Researcher: The target is a DUF4240 domain-containing protein from Streptomyces, with this sequence: MEDPMLALEQRADFWDRPDGDWGDGVPEFDITREVRLKANSCYRLGSIALAREDWWFAECWLCGAMEADHPGAWFRFAALICRRGSRVFGGDGPDAYLRYLVEGAAGFGHGDAQRMRPLLEDRAVELPPFTSWEDPYYGPLILSALRSGISR

The starting design is a 64-residue minibinder: SDRQYEIAYDEVPKHARDKVKGPEDRDIVVDIAEAIYEALQGVDPDDEEKIKEVVKEIIEEYLK

Backbone model:
């Protein structure tokens, strides 16, 4: 497979959970299994849109999954802004927004985001090989952006 | 499956692109993804033509 879009076989990540079981402790009145299954559909379509640089659909679907606290969606929305560069839709700029998204992903249980937390405090961190990451395709992009800033 | 979603994604822009206009359409676009999830549960993952048909019908229903 030499097609960059098909090389995204690695886009199937830890957080693509068909059973909807990506987190414990969420109060039942906030998120149900049915809500999580539907959020995962948004995550899957949003991930395809992201890989194809279809920014509007990627944003819509990843945001839909984020509203259900899907940890992968928070992480991949961070990847979305890394790929779009320094074009800011408001707020304190893209680097601050990236940190907010990574902190959110970590708070909802994304292991790669949790390992990156020292970088949010401007501390060095030693990270394992990408093959052991929950999201080995987008993790490196986010790591690079946290260390060097989002490209223009 | 990933293949079902790749096929479904190819169909969404074909039928929806000119009908969704801005932020107010986000909720409907999210609803379409949820409907696709439900409809594909009964579809053979190798039946590309059926997947396309199901996705087209959902988009036409939601974006009339």
């Amino acid at each position: 497979m030499e097609d960059p879009m098909l090389a995204l076989e690695q886009r199937a990540d830890f957080w693509d959970r068909p059973d909807g079981d990506w987190g414990d402790g969420v109060p039942e009145f906030d998120i149900t299994r049915e809500v999580r299954l539907k959020a995962n559909s948004c995550y899957r379509l949003g991930s395809i849109a992201l890989a194809r640089e279809d920014w509007w659909f990627a944003e819509c679907w990843l945001c839909g999954a984020m509203e259900a606290d899907h940890p992968g969606a928070w992480f991949r929305f961070a990847a979305l802004i890394c790929r779009r560069g320094s074009r800011v839709f408001g707020g304190d700029g893209p680097d601050a927004y990236l940190r907010y998204l990574v902190e959110g992903a970590a708070g909802f249980g994304h292991g790669d985001a949790q390992r990156m937390r020292p970088l949010l405090e401007d501390r060095a961190v030693e990270l394992p090989p990408f093959t052991s990451w929950e999201d080995p395709y987008y993790g490196p992009l986010i790591l690079s952006a946290l260390r060097s800033g989002i490209s223009r | 499956s990933d293949r079902q979603y790749e096929i479904a994604y190819d169909e969404v822009p074909k039928h929806a692109r000119d009908k969704v206009k801005g932020p107010e359409d986000r909720d409907i676009v999210v609803d379409i993804a949820e409907a696709i999830y439900e409809a594909l549960q009964g579809v053979d993952p190798d039946d590309e033509e059926k997947i396309k048909e199901v996705v087209k019908e959902i988009i036409e229903e939601y974006l009339k």

How does it sit?

Modeller: Nothing here is measured in a lab; every structure and outcome is a computed prediction. Two binder helices lie against a mostly helical target surface. On the first, Tyr5 and Tyr9 cover a stretch including the target's Leu45, Ile48 and Trp61, while Asp2, Glu6 and Asp10 pair with target arginines. On the second, Val29 and Ala33 meet the target's Trp61, and Glu38 pairs with its Lys38.

Researcher: What does E6Q/A33N do to the binder?

Modeller: It ranks far worse than the start, with no reliable pose. Gln6 removes the charge that pairs with the target's Arg52, and Asn33 puts a larger, polar group where alanine fits against the target's Cys42 and Trp61. Either could be responsible.

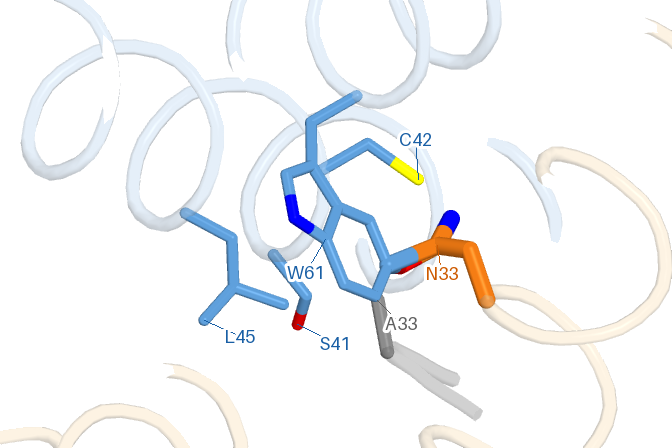
A33N beside target Ser41, Cys42, Leu45 and Trp61, with the old side chain gray, the new one orange and target residues blue. These views use one predicted model apiece and draw its polar contacts as dashes; the text counts only contacts that most of the models share.

Researcher: And E6I/V30F?

Modeller: This is predicted to weaken binding greatly. Ile6 trades the target's Ile48 and Arg52 for Met5, and binder Tyr9 stops resting against target Asp54. Phe30 meets the target's Gly64 just as valine does, so its bulk brings no new partner.

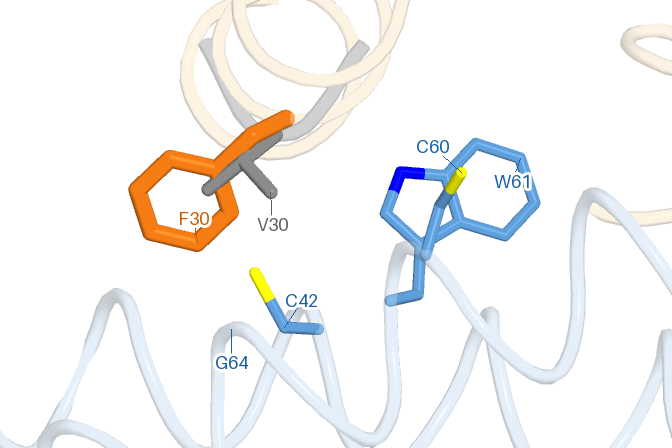
V30F with target Cys42, Cys60, Trp61 and Gly64.

Researcher: How does Y5E/V29R fare?

Modeller: Far worse, and its placement is uncertain. In the start, binder Tyr5 lies along the target's Ser41, Arg44 and Leu45, and Val29 nestles among its Trp56, Phe57, Cys60 and Trp61. Charges are probably costly to bury in such largely nonpolar surroundings.

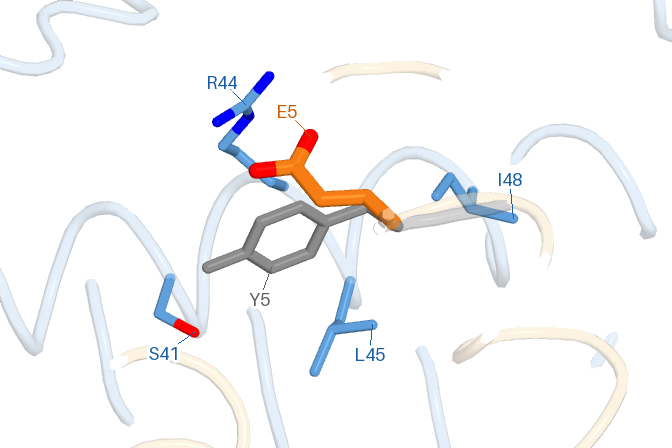
Y5E, overlaid on the earlier pose, with target Ser41, Arg44, Leu45 and Ile48.

Researcher: What about R26W/A33Y?

Modeller: That mutant also ranks far worse, without a dependable pose. Trp26 cannot keep arginine's salt bridge to the target's Glu59, and Tyr33 may be too large for alanine's space beside target Cys42 and Trp61.

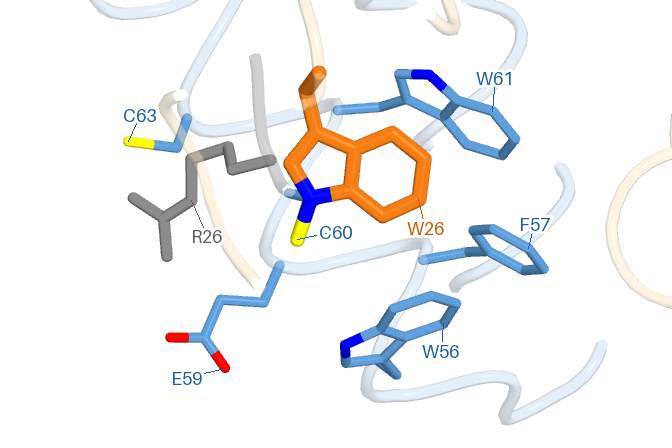
R26W with target Trp56, Phe57, Glu59, Cys60, Trp61 and Cys63.

Researcher: And R26M/E34H?

Modeller: It ranks better and becomes the working design. Met26 gives up the bridge to the target's Glu59 but stays against Cys60, a suitable neighbour for a flexible, nonpolar chain. His34 touches the target's Lys38, as glutamate does. The contacts don't explain the gain, though that salt bridge appears dispensable.

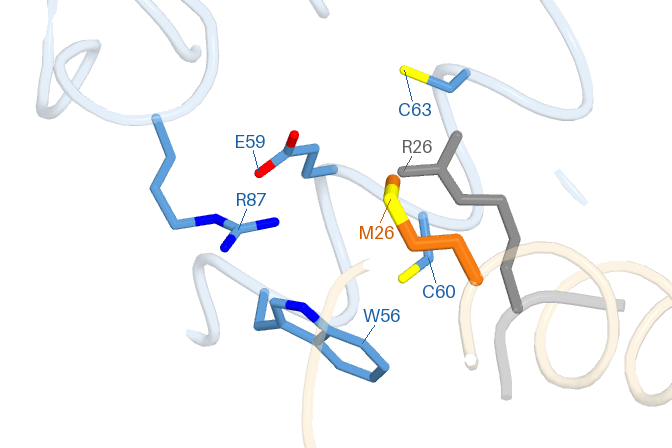
R26M with target Trp56, Glu59, Cys60, Cys63 and Arg87.

Researcher: What does E6Y/P23Y do to that design?

Modeller: Predicted binding weakens sharply. Tyr23 adds a hydrogen bond to the target's Glu59, and Tyr6 keeps target Ile48 but loses the Arg52 salt bridge. Meanwhile binder Tyr5 comes away from the target's Ser41 and Leu45, which may outweigh the new bond.

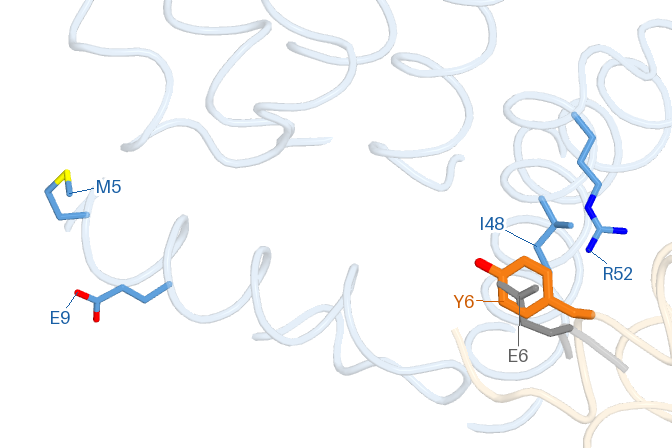
E6Y with target Met5, Glu9, Ile48 and Arg52.

Researcher: How about Y5T/H34A?

Modeller: It ranks worse. Thr5 reaches the target's Arg44, Leu45 and Ile48 but lacks tyrosine's hydrogen bond to Ser41, while Ala34 still touches target Lys38. Binder Glu6 loses its salt bridge and Ala33 its backbone hydrogen bond, so the interface seems to shift, and new contacts elsewhere don't compensate.

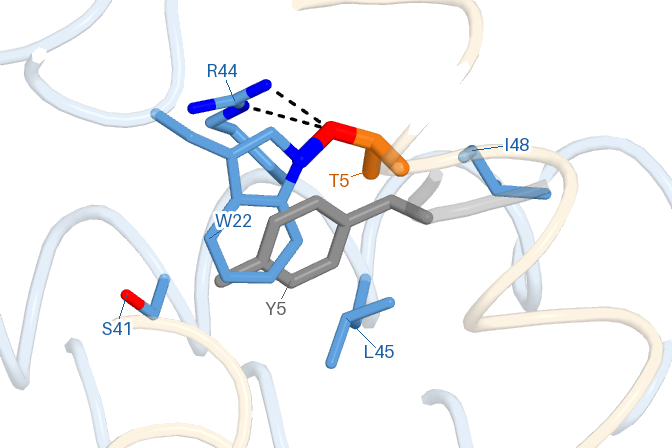
Y5T with target Trp22, Ser41, Arg44, Leu45 and Ile48.

Researcher: And P23D/A33Y?

Modeller: The mutant ranks far worse and has no trustworthy pose. Binder Pro23 has no steady target contact to lose, so crowding by Tyr33 against the target's Cys42 and Trp61 is the likelier cause, although it is not isolated.

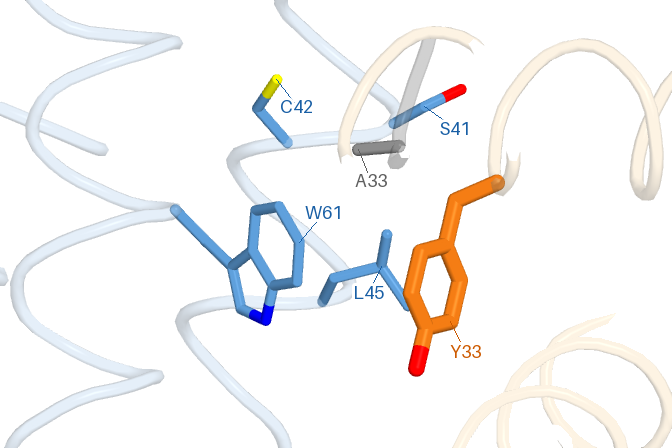
A33Y with target Ser41, Cys42, Leu45 and Trp61.

Researcher: What happens with E6D/D25A?

Modeller: It is predicted to weaken binding. The shorter Asp6 pairs with the target's Arg11 and Arg52 but leaves Ile48, and Ala25 only grazes target Trp56. Binder Asp31 picks up the target's Lys38 as Glu38 loses it, and Tyr5 drops its hydrogen bond. Keeping the charge at position 6 doesn't preserve the fit here.

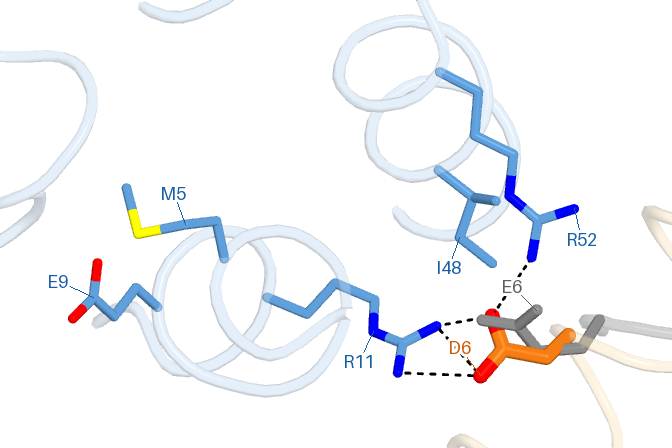
E6D with target Met5, Glu9, Arg11, Ile48 and Arg52.

Researcher: And Y5F/A33M?

Modeller: It ranks far worse, with no convincing placement. Phe5 keeps the ring but lacks the hydroxyl for hydrogen bonding to the target's Ser41. Met33 is nonpolar like alanine but much longer, so size alone could be a problem beside target Trp61.

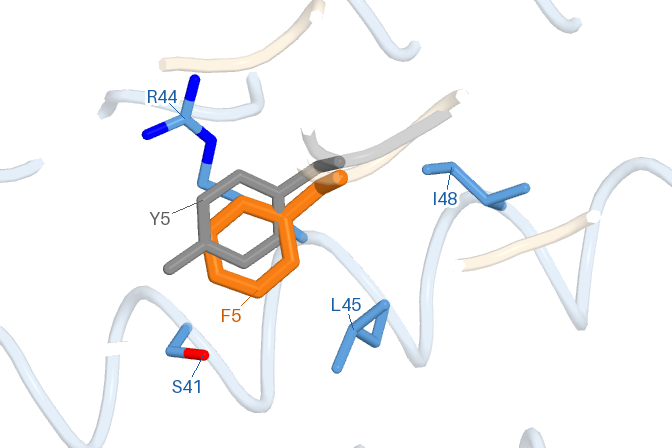
Y5F, overlaid on the earlier pose, with target Ser41, Arg44, Leu45 and Ile48.

Researcher: What does V30F/E38Q give?

Modeller: A large drop in predicted binding, and an unresolved pose. Gln38 cannot form a salt bridge with the target's Lys38. Both mutants carrying Phe30 rank far worse, which suggests limited room over target Gly64, though each has a second substitution.

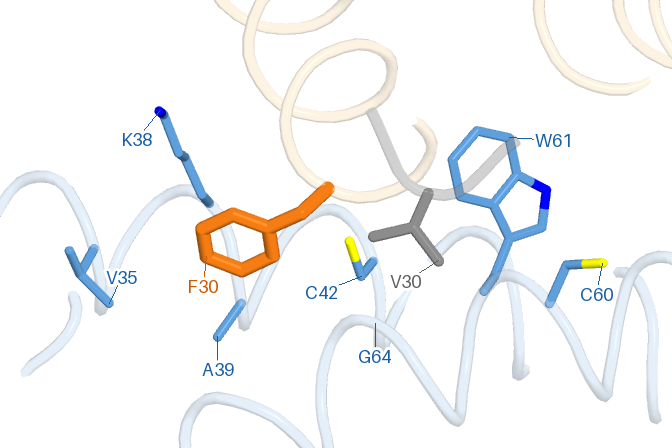
V30F with target Val35, Lys38, Ala39, Cys42, Cys60, Trp61 and Gly64.

Researcher: How does D2N/D10E do?

Modeller: It is predicted to strengthen binding and is carried forward as the working design. Asn2 swaps a salt bridge with the target's Arg44 for a hydrogen bond to Glu9, and a neutral amide may suit that acidic neighbour. The longer Glu10 keeps the bridge to target Arg52, and binder Pro13 gains contact with target Phe57. Neither substitution can take sole credit.

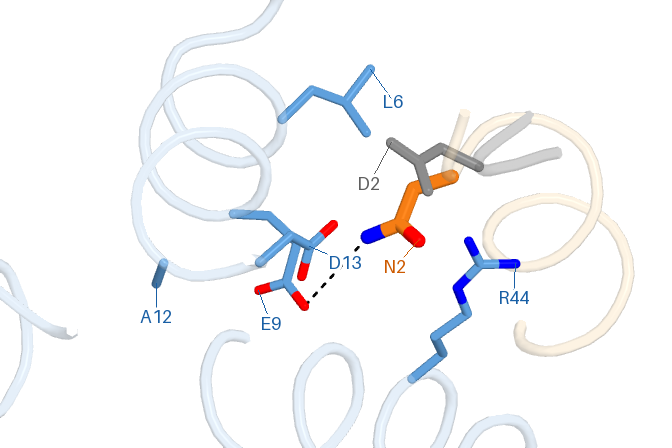
D2N with target Leu6, Glu9, Ala12, Asp13 and Arg44.

Researcher: And Y5L/V12F?

Modeller: Far worse in rank, with no settled pose. Leu5 offers neither a ring nor a hydroxyl to the surface around the target's Ser41. Phe12 may overfill the spot where valine meets target Phe57 and Trp61.

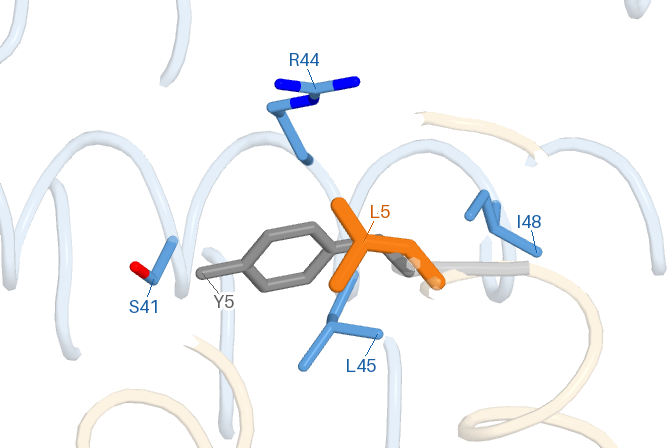
Y5L with target Ser41, Arg44, Leu45 and Ile48.

Researcher: What about V12L/R17I?

Modeller: Predicted binding falls steeply, and the binder cannot be placed reliably. In the working design, Arg17 lies against the target's Phe57 and pairs with Asp54, a charge interaction isoleucine cannot supply. Leu12 also enlarges and reshapes the side chain facing target Phe57 and Trp61.

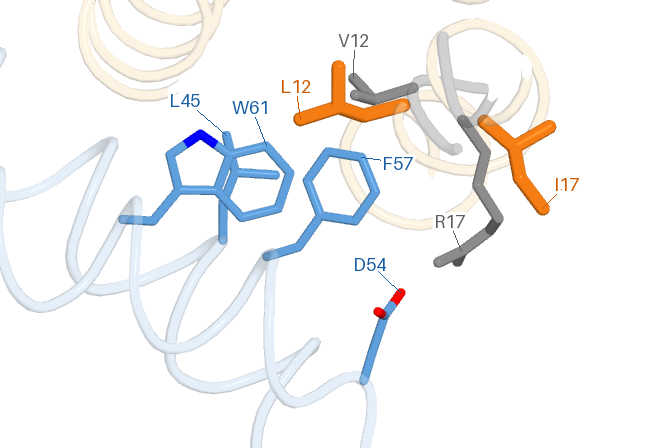
R17I and V12L, overlaid on the earlier pose, with target Leu45, Asp54, Phe57 and Trp61.

Researcher: And Y5S/V30I?

Modeller: This one ranks worse. Ser5 merely brushes the target's Arg44, Leu45 and Ile48 and makes no hydrogen bond to Ser41, so a hydroxyl without tyrosine's reach seems insufficient. Ile30 keeps valine's contact with target Gly64.

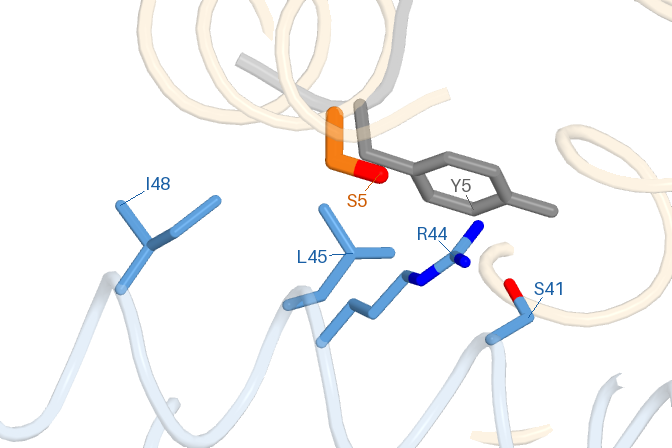
Y5S with target Ser41, Arg44, Leu45 and Ile48.

Researcher: How does Y5Q/Y9E compare?

Modeller: It ranks far worse, and no pose is credible. Binder Tyr9 spans the target's Ile48, Ala49, Arg52 and Trp61 and hydrogen bonds to Asp54. Glutamate would lose that broad surface and bring a like charge near the aspartate, while Gln5 removes the ring lying over target Leu45.

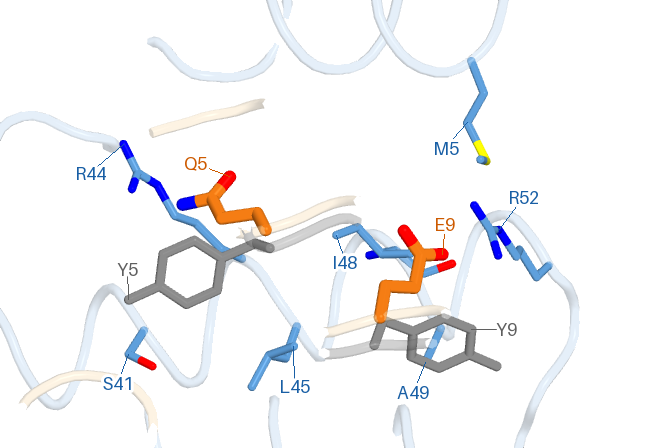
Y9E and Y5Q, overlaid on the earlier pose, with target Met5, Ser41, Arg44, Leu45, Ile48, Ala49 and Arg52.

Researcher: What does G22K/D31A do?

Modeller: It ranks better and takes over as the working design. Lys22, like glycine, only skims the target's Trp56, and position 31 has no steady contact before or after. Binder Val20 gains a backbone hydrogen bond to target Trp56, so the benefit may come indirectly, through how the loop sits.

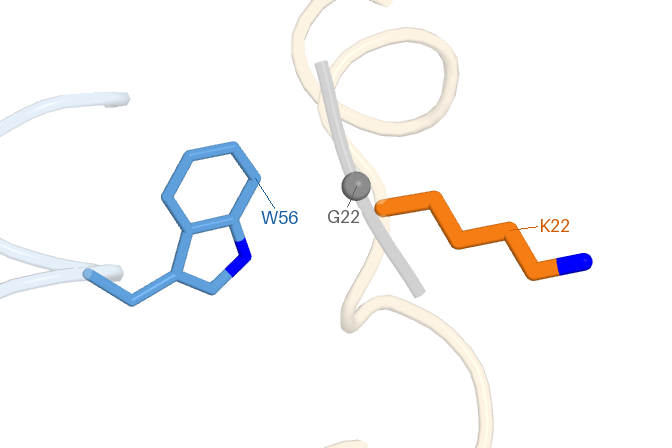
G22K with target Trp56.

Researcher: And E6M/K22F?

Modeller: It is predicted to weaken binding greatly. Met6 keeps the target's Ile48 and sheds a like-charge approach to Glu9, while Phe22 spreads over target Trp56, Glu59 and Cys60. But binder Val20 loses its backbone hydrogen bond and its contact with target Phe57, and Met26 leaves target Trp56. The new ring may displace its neighbours.

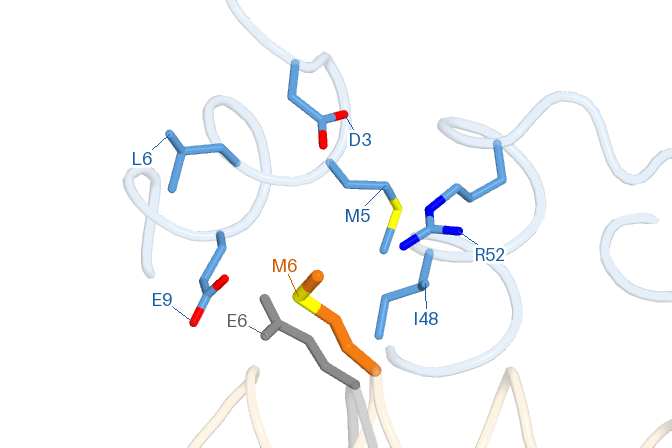
E6M with target Asp3, Met5, Leu6, Glu9, Ile48 and Arg52.

Researcher: Which design is best overall?

Modeller: The one carrying D2N/D10E/G22K/R26M/D31A/E34H. It ranks far better than the start and has a confidently predicted interface. Its sequence is: SNRQYEIAYEEVPKHARDKVKKPEDMDIVVAIAHAIYEALQGVDPDDEEKIKEVVKEIIEEYLK

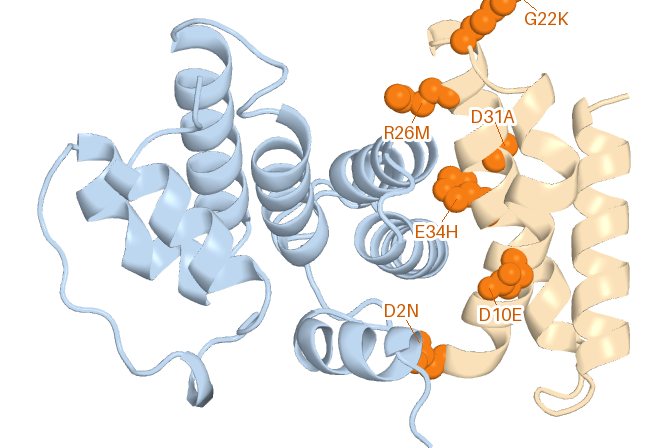
The whole final complex, with the target pale blue, the binder pale orange and side chains that differ from the start as orange spheres.

Researcher: What does this target want from a binder?

Modeller: The predictions favor a closely fitted nonpolar core, though paired substitutions make each position's role an inference. Binder Tyr5 and Tyr9 supply rings for the target's Leu45, Ile48 and Trp61, with hydrogen bonds to its Ser41 and Asp54. Compact valines at binder positions 12 and 29 suit the target's Phe57 and Trp61. Binder Val30 fits over target Gly64, and position 33 appears to need alanine's small size.

Around that core, they favor binder Glu10 facing target Arg52, Arg17 facing target Asp54, and Glu38 facing target Lys38. Neutral Asn2 and Met26 are acceptable in place of salt bridges, and the binder's loop does best with the Val20 backbone bonded to target Trp56. Glu6 is worth keeping, since every mutant replacing it ranks worse, although its salt bridge is absent from the final design.

They disfavor replacing either core tyrosine, burying charge at position 29, enlarging positions 12, 30 or 33, and adding aromatic contacts at the edge that come at the expense of existing ones.